# Designing an antibody Fv against thyroglobulin

The target is a type-1 domain of human thyroglobulin.

Target sequence: PTTCEKSRTSGLLSSWKQARSQENPSPKDLFVPACLETGEYARLQASGAGTWCVDPASGEELRPGSSSSAQC

Starting heavy (HC) and light (LC) chains, each numbered sequentially: VH: QVQLVQSGAEVKKPGASVKVSCKASGYTFTNYDMNWMRQAPGQGLEWMGWISSFFNAPTYADKFQGRVTFTLDTSISTAYMELSRLRSDDTAVYYCARGPIGKPYEYGLDIWGQGTLVTVSS VL: DVVMTQSPLSLPVTLGQPASISCRSSQSLLDSDGDTFLHWYLQKPGQSPQLLIYEVSNRASGVPDRFSGSGSGTDFTLKISRVEAEDVGVYYCMQFLDLAATFGQGTKLEIK

The predicted pose of the binder on its target:
């Protein structure tokens, strides 16, 4: 499995456990990384708190206006 | 009351795909995840994976990774399982079953569909 | 992968007598939050499985109190204090550790 796929599995587990501990869980409090079919990170990531751009290979957040991708 | 109703039996050729639906009623669909199992004739239950309604994000058992896809249509409270590149040993009854998310419910798979027989033969 | 091993695989029981089914996991089922998601199901002939016991020892709604579950770590037991004709079927344990589930092989309970 790729770095994104491992991160997605770990993130899903963490988010699932968090939701299970709550009486009224909300998806917007939870984050699961999005991976492409290639196994790389999708350039645009999202959570209930907002969206941001990441480097497809590493998953590291890019600064606004900084791009190793086509502007996310 | 609370129930999961699955689509009808399918007969398929090796190499084809099948898509089984599982329609939920009587409860808030997004408060539960959906699990998929299968049971070959005369054999035990086999877990295929699950999909979280919170993320529309599936998890697949390793055996099925790359061949199975779970999807949800929350507007009609329906879950789907699609299995591709079918082989004769995919002949089985396929079940959906819900599992709760959050408190106060920490039940296992408390409601199951009636099962869908998929026969794969040449 | 967590392997679940049930014993016995075939369990003939005299009506009215107790029955006991063992389920053993290849690793501890105690998760990082202190929960144990070990569940028991009964599949009666010609029917879909039904939940009997969840999280080791909690009876599901509508399940008679003659059914009980116990265990911890890697060893779990389902007991029926007095077997009735309606208890015939195949019993499965299932674990759900770290987003992955596996079932035991099943124990077929029959009245002898």
């Amino acid at each position: 499995p790729t770095t994104c796929e491992k991160s997605r599995t770990s993130g899903l587990l963490s988010s699932w456990k968090q939701a299970r501990s709550q009486e009224n869980p909300s998806p917007k409090d939870l984050f699961v990384p999005a991976c492409l079919e290639t196994g790389e990170y999708a350039r645009l990531q999202a959570s209930g708190a907002g969206t941001w751009c990441v480097d497809p290979a590493s998953g590291e957040e890019l600064r606004p206006g900084s791009s190793s991708s086509a502007q996310c | 009351q609370v129930q999961l109703v699955q689509s009808g039996a399918e007969v398929k050729k090796p190499g084809a795909s099948v898509k089984v639906s599982c329609k939920a009623s009587g409860y808030t669909f997004t408060n539960y995840d959906m699990n998929w199992m299968r049971q070959a004739p005369g054999q035990g239950l086999e877990w295929m994976g699950w999909i979280s309604s919170f993320f529309n994000a599936p998890t697949y058992a390793d055996k099925f990774q790359g061949r199975v896809t779970f999807t949800l249509d929350t507007s009609i409270s329906t879950a789907y399982m699609e299995l591709s590149r079918l082989r004769s040993d995919d002949t089985a009854v396929y079940y959906c079953a819900r599992g709760p998310i959050g408190k106060p419910y920490e039940y296992g798979l408390d409601i199951w569909g009636q099962g869908t027989l998929v026969t794969v033969s040449s | 992968d967590v392997v679940m091993t049930q014993s016995p695989l075939s369990l003939p029981v005299t009506l009215g007598q107790p029955a006991s089914i063992s389920c053993r996991s290849s690793q501890s089922l105690l998760d990082s939050d202190g929960d144990t998601f070990l569940h028991w199901y009964l599949q009666k002939p010609g029917q879909s499985p039904q939940l009997l016991i969840y999280e080791v020892s909690n009876r599901a709604s509508g399940v008679p109190d003659r059914f009980s579950g116990s265990g911890s770590g890697t060893d779990f037991t389902l007991k029926i204090s007095r077997v009735e004709a309606e208890d015939v079927g195949v019993y499965y344990c299932m674990q759900f550790l770290d987003l992955a589930a596996t079932f035991g092989q099943g124990t077929k309970l029959e009245i002898k």

All structures and binding changes here are computed predictions, not measurements.

## 1. HC P100E + HC D110V

True or false: HC P100E + HC D110V strengthens binding? False; predicted binding gets weaker. In CDR-H3, HC P100 only grazes target W16, and HC D110 has no lasting contact. The variant cannot be placed reliably, so contacts do not explain the loss, and the starting design remains the baseline.

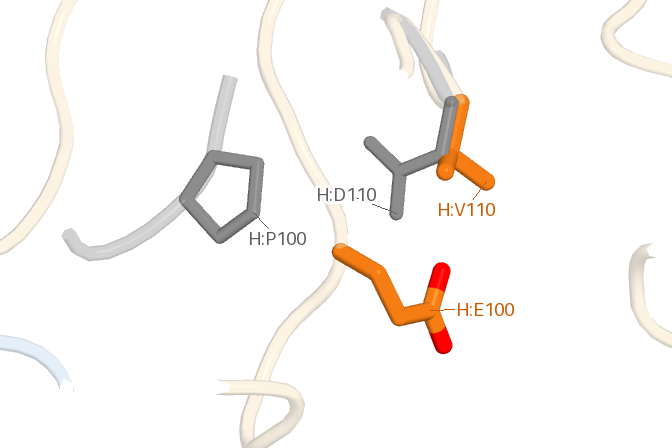
HC P100E + HC D110V, with the old binder overlaid on the new pose, old side chains gray, new ones orange, and no target residue (otherwise blue) near enough to draw. These views use one predicted model apiece and draw its polar contacts as dashes; some don't hold up in repeat predictions, and the text doesn't count them.

## 2. HC A57Q + HC E106G

Is HC A57Q + HC E106G harmful or helpful to the complex? Harmful, by prediction. HC A57 in CDR-H2 brushes target R8 and L12, while HC E106 in CDR-H3 has no regular partner. The new pose is uncertain. Glutamine may crowd the site, or glycine may loosen its loop; neither is kept.

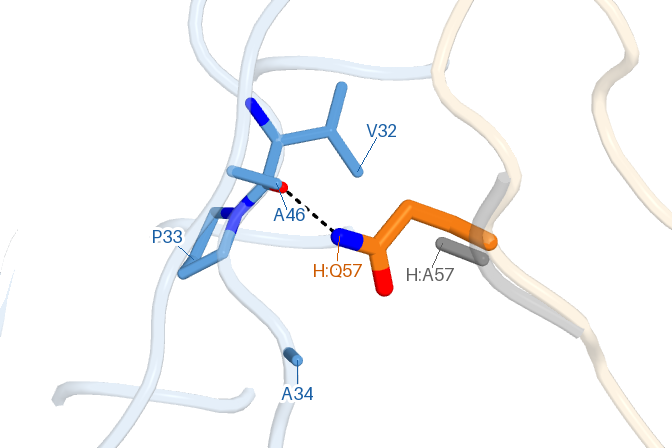
HC A57Q with target V32, P33, A34 and A46, the old binder overlaid on the new pose.

## 3. HC P104N

Does HC P104N strengthen the antibody's hold? Yes, predicted binding improves. This CDR-H3 proline makes no consistent contact, whereas asparagine just reaches target E23. So light a touch explains little, and freeing the backbone from proline's ring may also matter. This variant becomes the baseline.

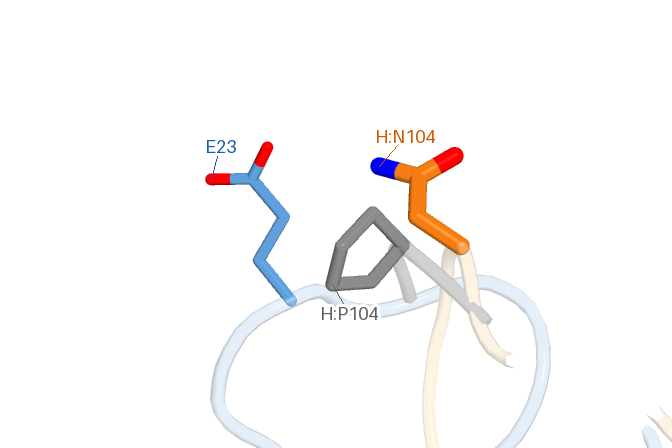
HC P104N with target E23.

## 4. LC D98I

What does LC D98I do to binding? It severely impairs predicted binding. LC D98 in CDR-L3 rests against target L13, but with isoleucine no dependable pose emerges. Despite its hydrophobic neighbor, this position may need charge or lack room for a branched side chain. Aspartate stays.

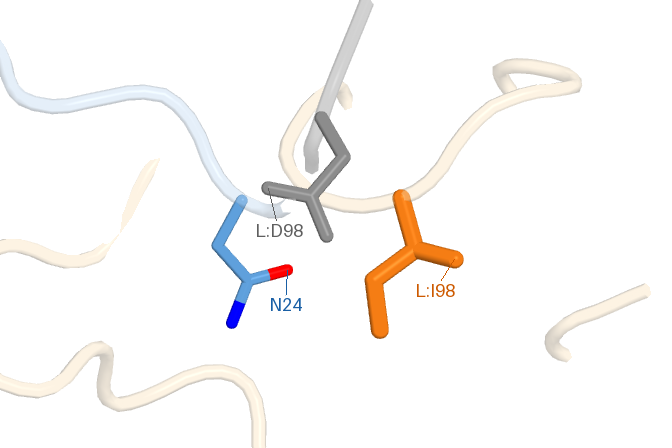
LC D98I with target N24, the old binder overlaid on the new pose.

## 5. LC F96H + LC D98E

True or false: LC F96H + LC D98E tightens binding? False; modelled binding weakens, and the pair is dropped. Both CDR-L3 positions keep their partners, target W16 and L13 respectively. Elsewhere, LC D31 switches its salt bridge from target K17 to R20, and HC W50 leaves target L12 as HC A57 meets it. These trades reveal no single cause.

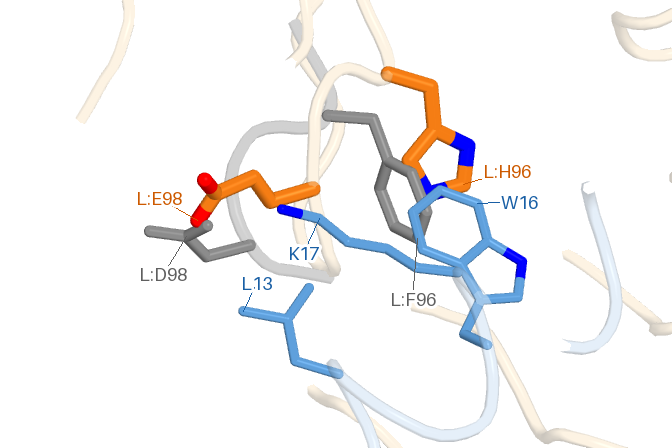
LC F96H + LC D98E with target L13, W16 and K17.

## 6. HC G102V + LC L99G

Does HC G102V + LC L99G help or harm the complex? It is predicted to harm it greatly. HC G102 skims target A19, R20, Q22 and P25, while LC L99 nestles against target L12, L13 and W16. No trustworthy pose remains. Valine may crowd CDR-H3, and glycine gives up hydrophobic packing, so either could be responsible. The baseline stands.

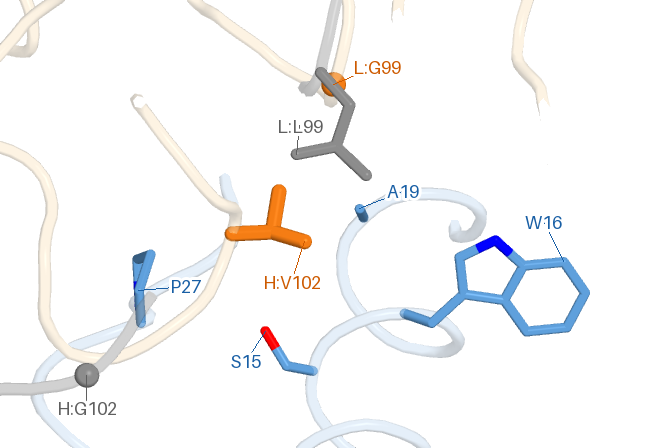
HC G102V + LC L99G with target S15, W16, A19 and P27, the old binder overlaid on the new pose.

## 7. HC K103R + HC Y107F

Does HC K103R + HC Y107F strengthen the grip? No, computed binding is far weaker, and both are discarded. HC K103 lies along target S21 to E23 and pairs backbones with target R20 and Q22. HC Y107 leans on target W16 and R20. Both mutations are conservative, keeping a charge and a ring, yet the pose becomes too uncertain to blame either.

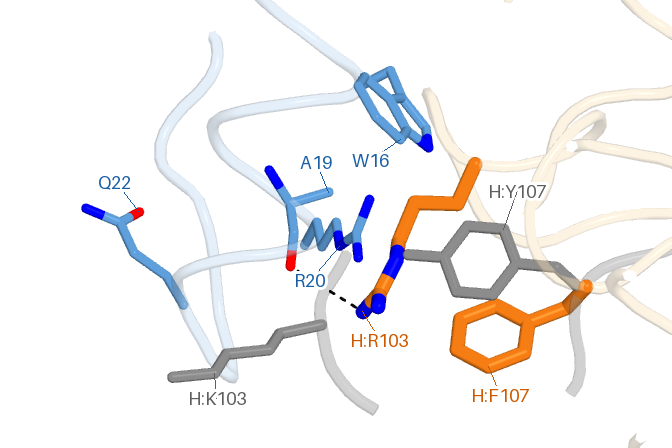
HC K103R + HC Y107F with target W16, A19, R20 and Q22, the old binder overlaid on the new pose.

## 8. HC G102P + LC F37A

How does HC G102P + LC F37A affect binding? Predicted binding falls sharply, with no reliable pose. Alanine removes the CDR-L1 ring lying against target W16 and R20, while proline constrains the backbone beside target A19 and R20. Both replacements of HC G102 accompany large losses, though neither comes alone. The baseline is unchanged.

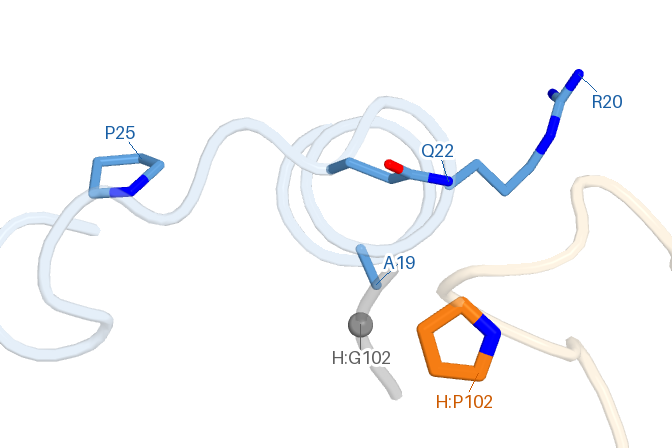
HC G102P with target A19, R20, Q22 and P25.

## 9. HC P58Y + LC F37Y

True or false: HC P58Y + LC F37Y strengthens binding? True, predicted binding improves, and both join the baseline. HC Y58 preserves proline's backbone hydrogen bond to target R8. LC Y37 gives up target W16 but stays against R20, adding a hydrogen bond to it that suits tyrosine's hydroxyl. HC N104 also gains a bond to the backbone of target E23. Either mutation could drive the gain.

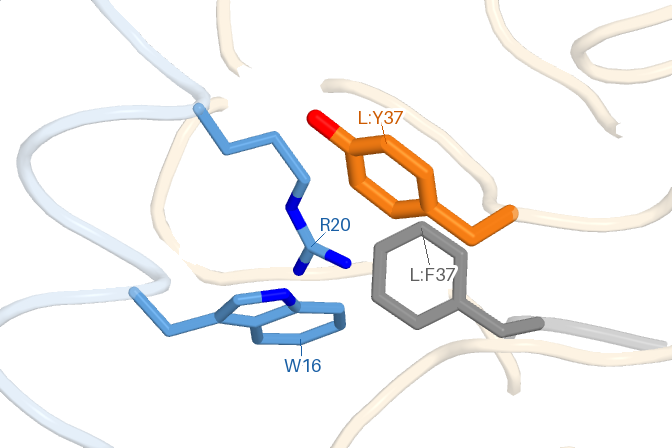
LC F37Y with target W16 and R20.

## 10. LC Y37F + LC F96H

Is LC Y37F + LC F96H harmful or helpful? Harmful to modelled binding, so neither is kept. LC F37 regains target W16 but loses its hydrogen bond to R20. LC H96 still meets target W16, without the backbone bond that LC F96 makes to R20. A new bond from HC Y107 to that arginine apparently does not compensate.

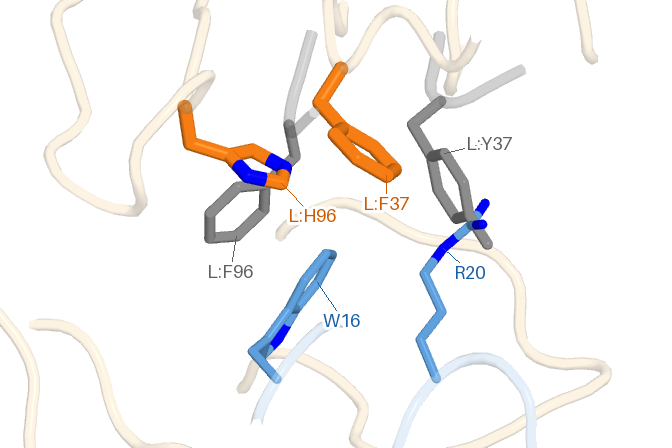
LC Y37F + LC F96H with target W16 and R20.

## 11. LC F96H

Does LC F96H alone strengthen the hold? No, predicted binding stays roughly level, and the baseline stands. Histidine preserves both the packing against target W16 and the backbone bond to R20. This points to LC Y37F as the liability in variant 10, at least alongside histidine.

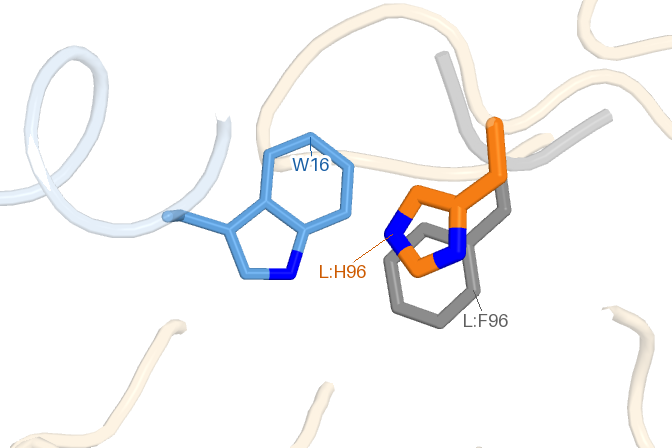
LC F96H with target W16.

## 12. LC F96H + LC D98E

What does LC F96H + LC D98E do on the present baseline? It slightly enhances predicted binding and is carried forward. LC H96 retains phenylalanine's contacts, while LC E98 leaves target L13 but keeps the salt bridge that aspartate now makes with K17. LC Y37 loses its hydrogen bond to target R20, so contacts do not explain the gain. The contrast with variant 5 suggests dependence on HC Y58, LC Y37 or both.

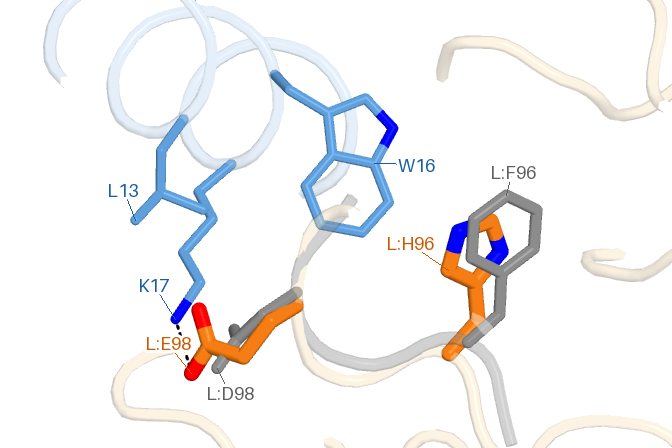
LC F96H + LC D98E with target L13, W16 and K17.

## 13. HC K103R

True or false: HC K103R alone improves binding? False; computed binding is essentially unchanged, and lysine stays. Arginine covers the same target stretch, R20 to E23, adding a hydrogen bond to the R20 backbone without evident benefit. Suspicion for variant 7 therefore shifts toward HC Y107F, although the baseline differs.

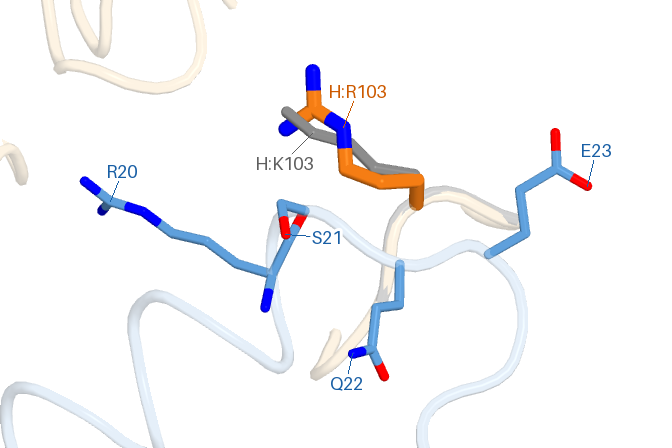
HC K103R with target R20, S21, Q22 and E23.

## 14. LC Y37S + LC E98G

Does LC Y37S + LC E98G help or harm the complex? It harms predicted binding and is dropped. Serine hydrogen-bonds to target R20 but lacks the ring's packing. Glycine merely grazes target L13 and W16, and target K17 loses its salt bridges with both LC E98 and LC D31. A new bridge from LC E55 to target R20 seems insufficient.

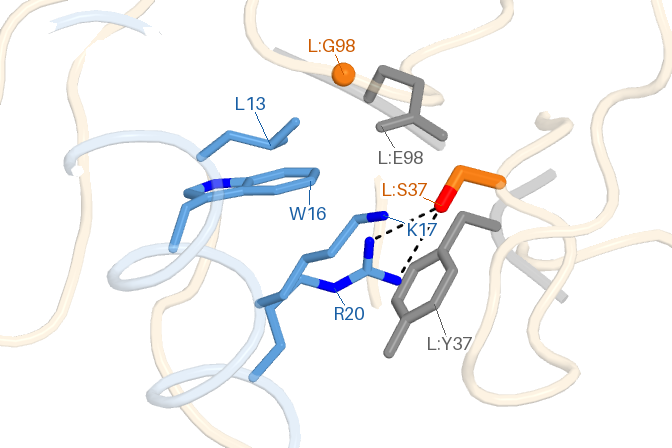
LC Y37S + LC E98G with target L13, W16, K17 and R20.

## What does this target want?

The best design is variant 12, carrying HC P58Y + HC P104N + LC F37Y + LC F96H + LC D98E. It is predicted to bind far better than the start, with moderate confidence in its interface.

Final sequence: VH: QVQLVQSGAEVKKPGASVKVSCKASGYTFTNYDMNWMRQAPGQGLEWMGWISSFFNAYTYADKFQGRVTFTLDTSISTAYMELSRLRSDDTAVYYCARGPIGKNYEYGLDIWGQGTLVTVSS VL: DVVMTQSPLSLPVTLGQPASISCRSSQSLLDSDGDTYLHWYLQKPGQSPQLLIYEVSNRASGVPDRFSGSGSGTDFTLKISRVEAEDVGVYYCMQHLELAATFGQGTKLEIK

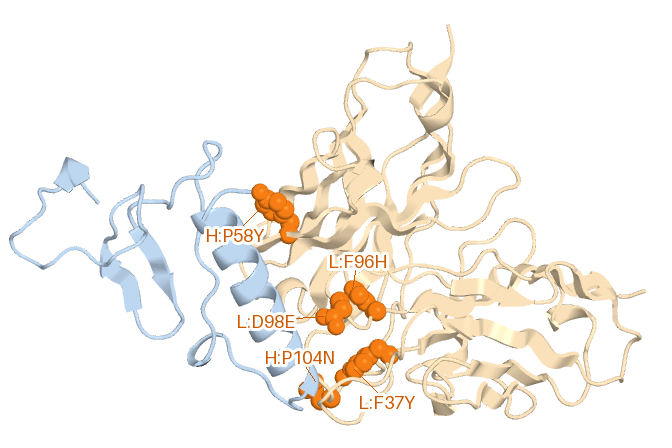
The whole final complex, with the target pale blue, the binder pale orange and mutated side chains as orange spheres.

The predictions favor hydrophobic cover for the target's helical L12, L13 and W16, supplied by HC W50, HC F55 and LC L99, with a ring at LC 96. HC F54 extends that cover to target P25 through P27 and L30. Target K17 suits acidic partners at LC 31 and 98, while target R20 suits tyrosines at LC 37 and HC 107. Along target R20 to N24, the favored CDR-H3 offers backbone hydrogen bonds, lysine or arginine at HC 103, and asparagine over proline at HC 104.

The predictions argue against isoleucine at LC 98 and, less certainly because the mutations come in pairs, against replacing HC G102 or HC Y107 and shrinking LC 37 or LC 99. An extra hydrogen bond does not guarantee a predicted gain, and a mutation's value can change with its surroundings.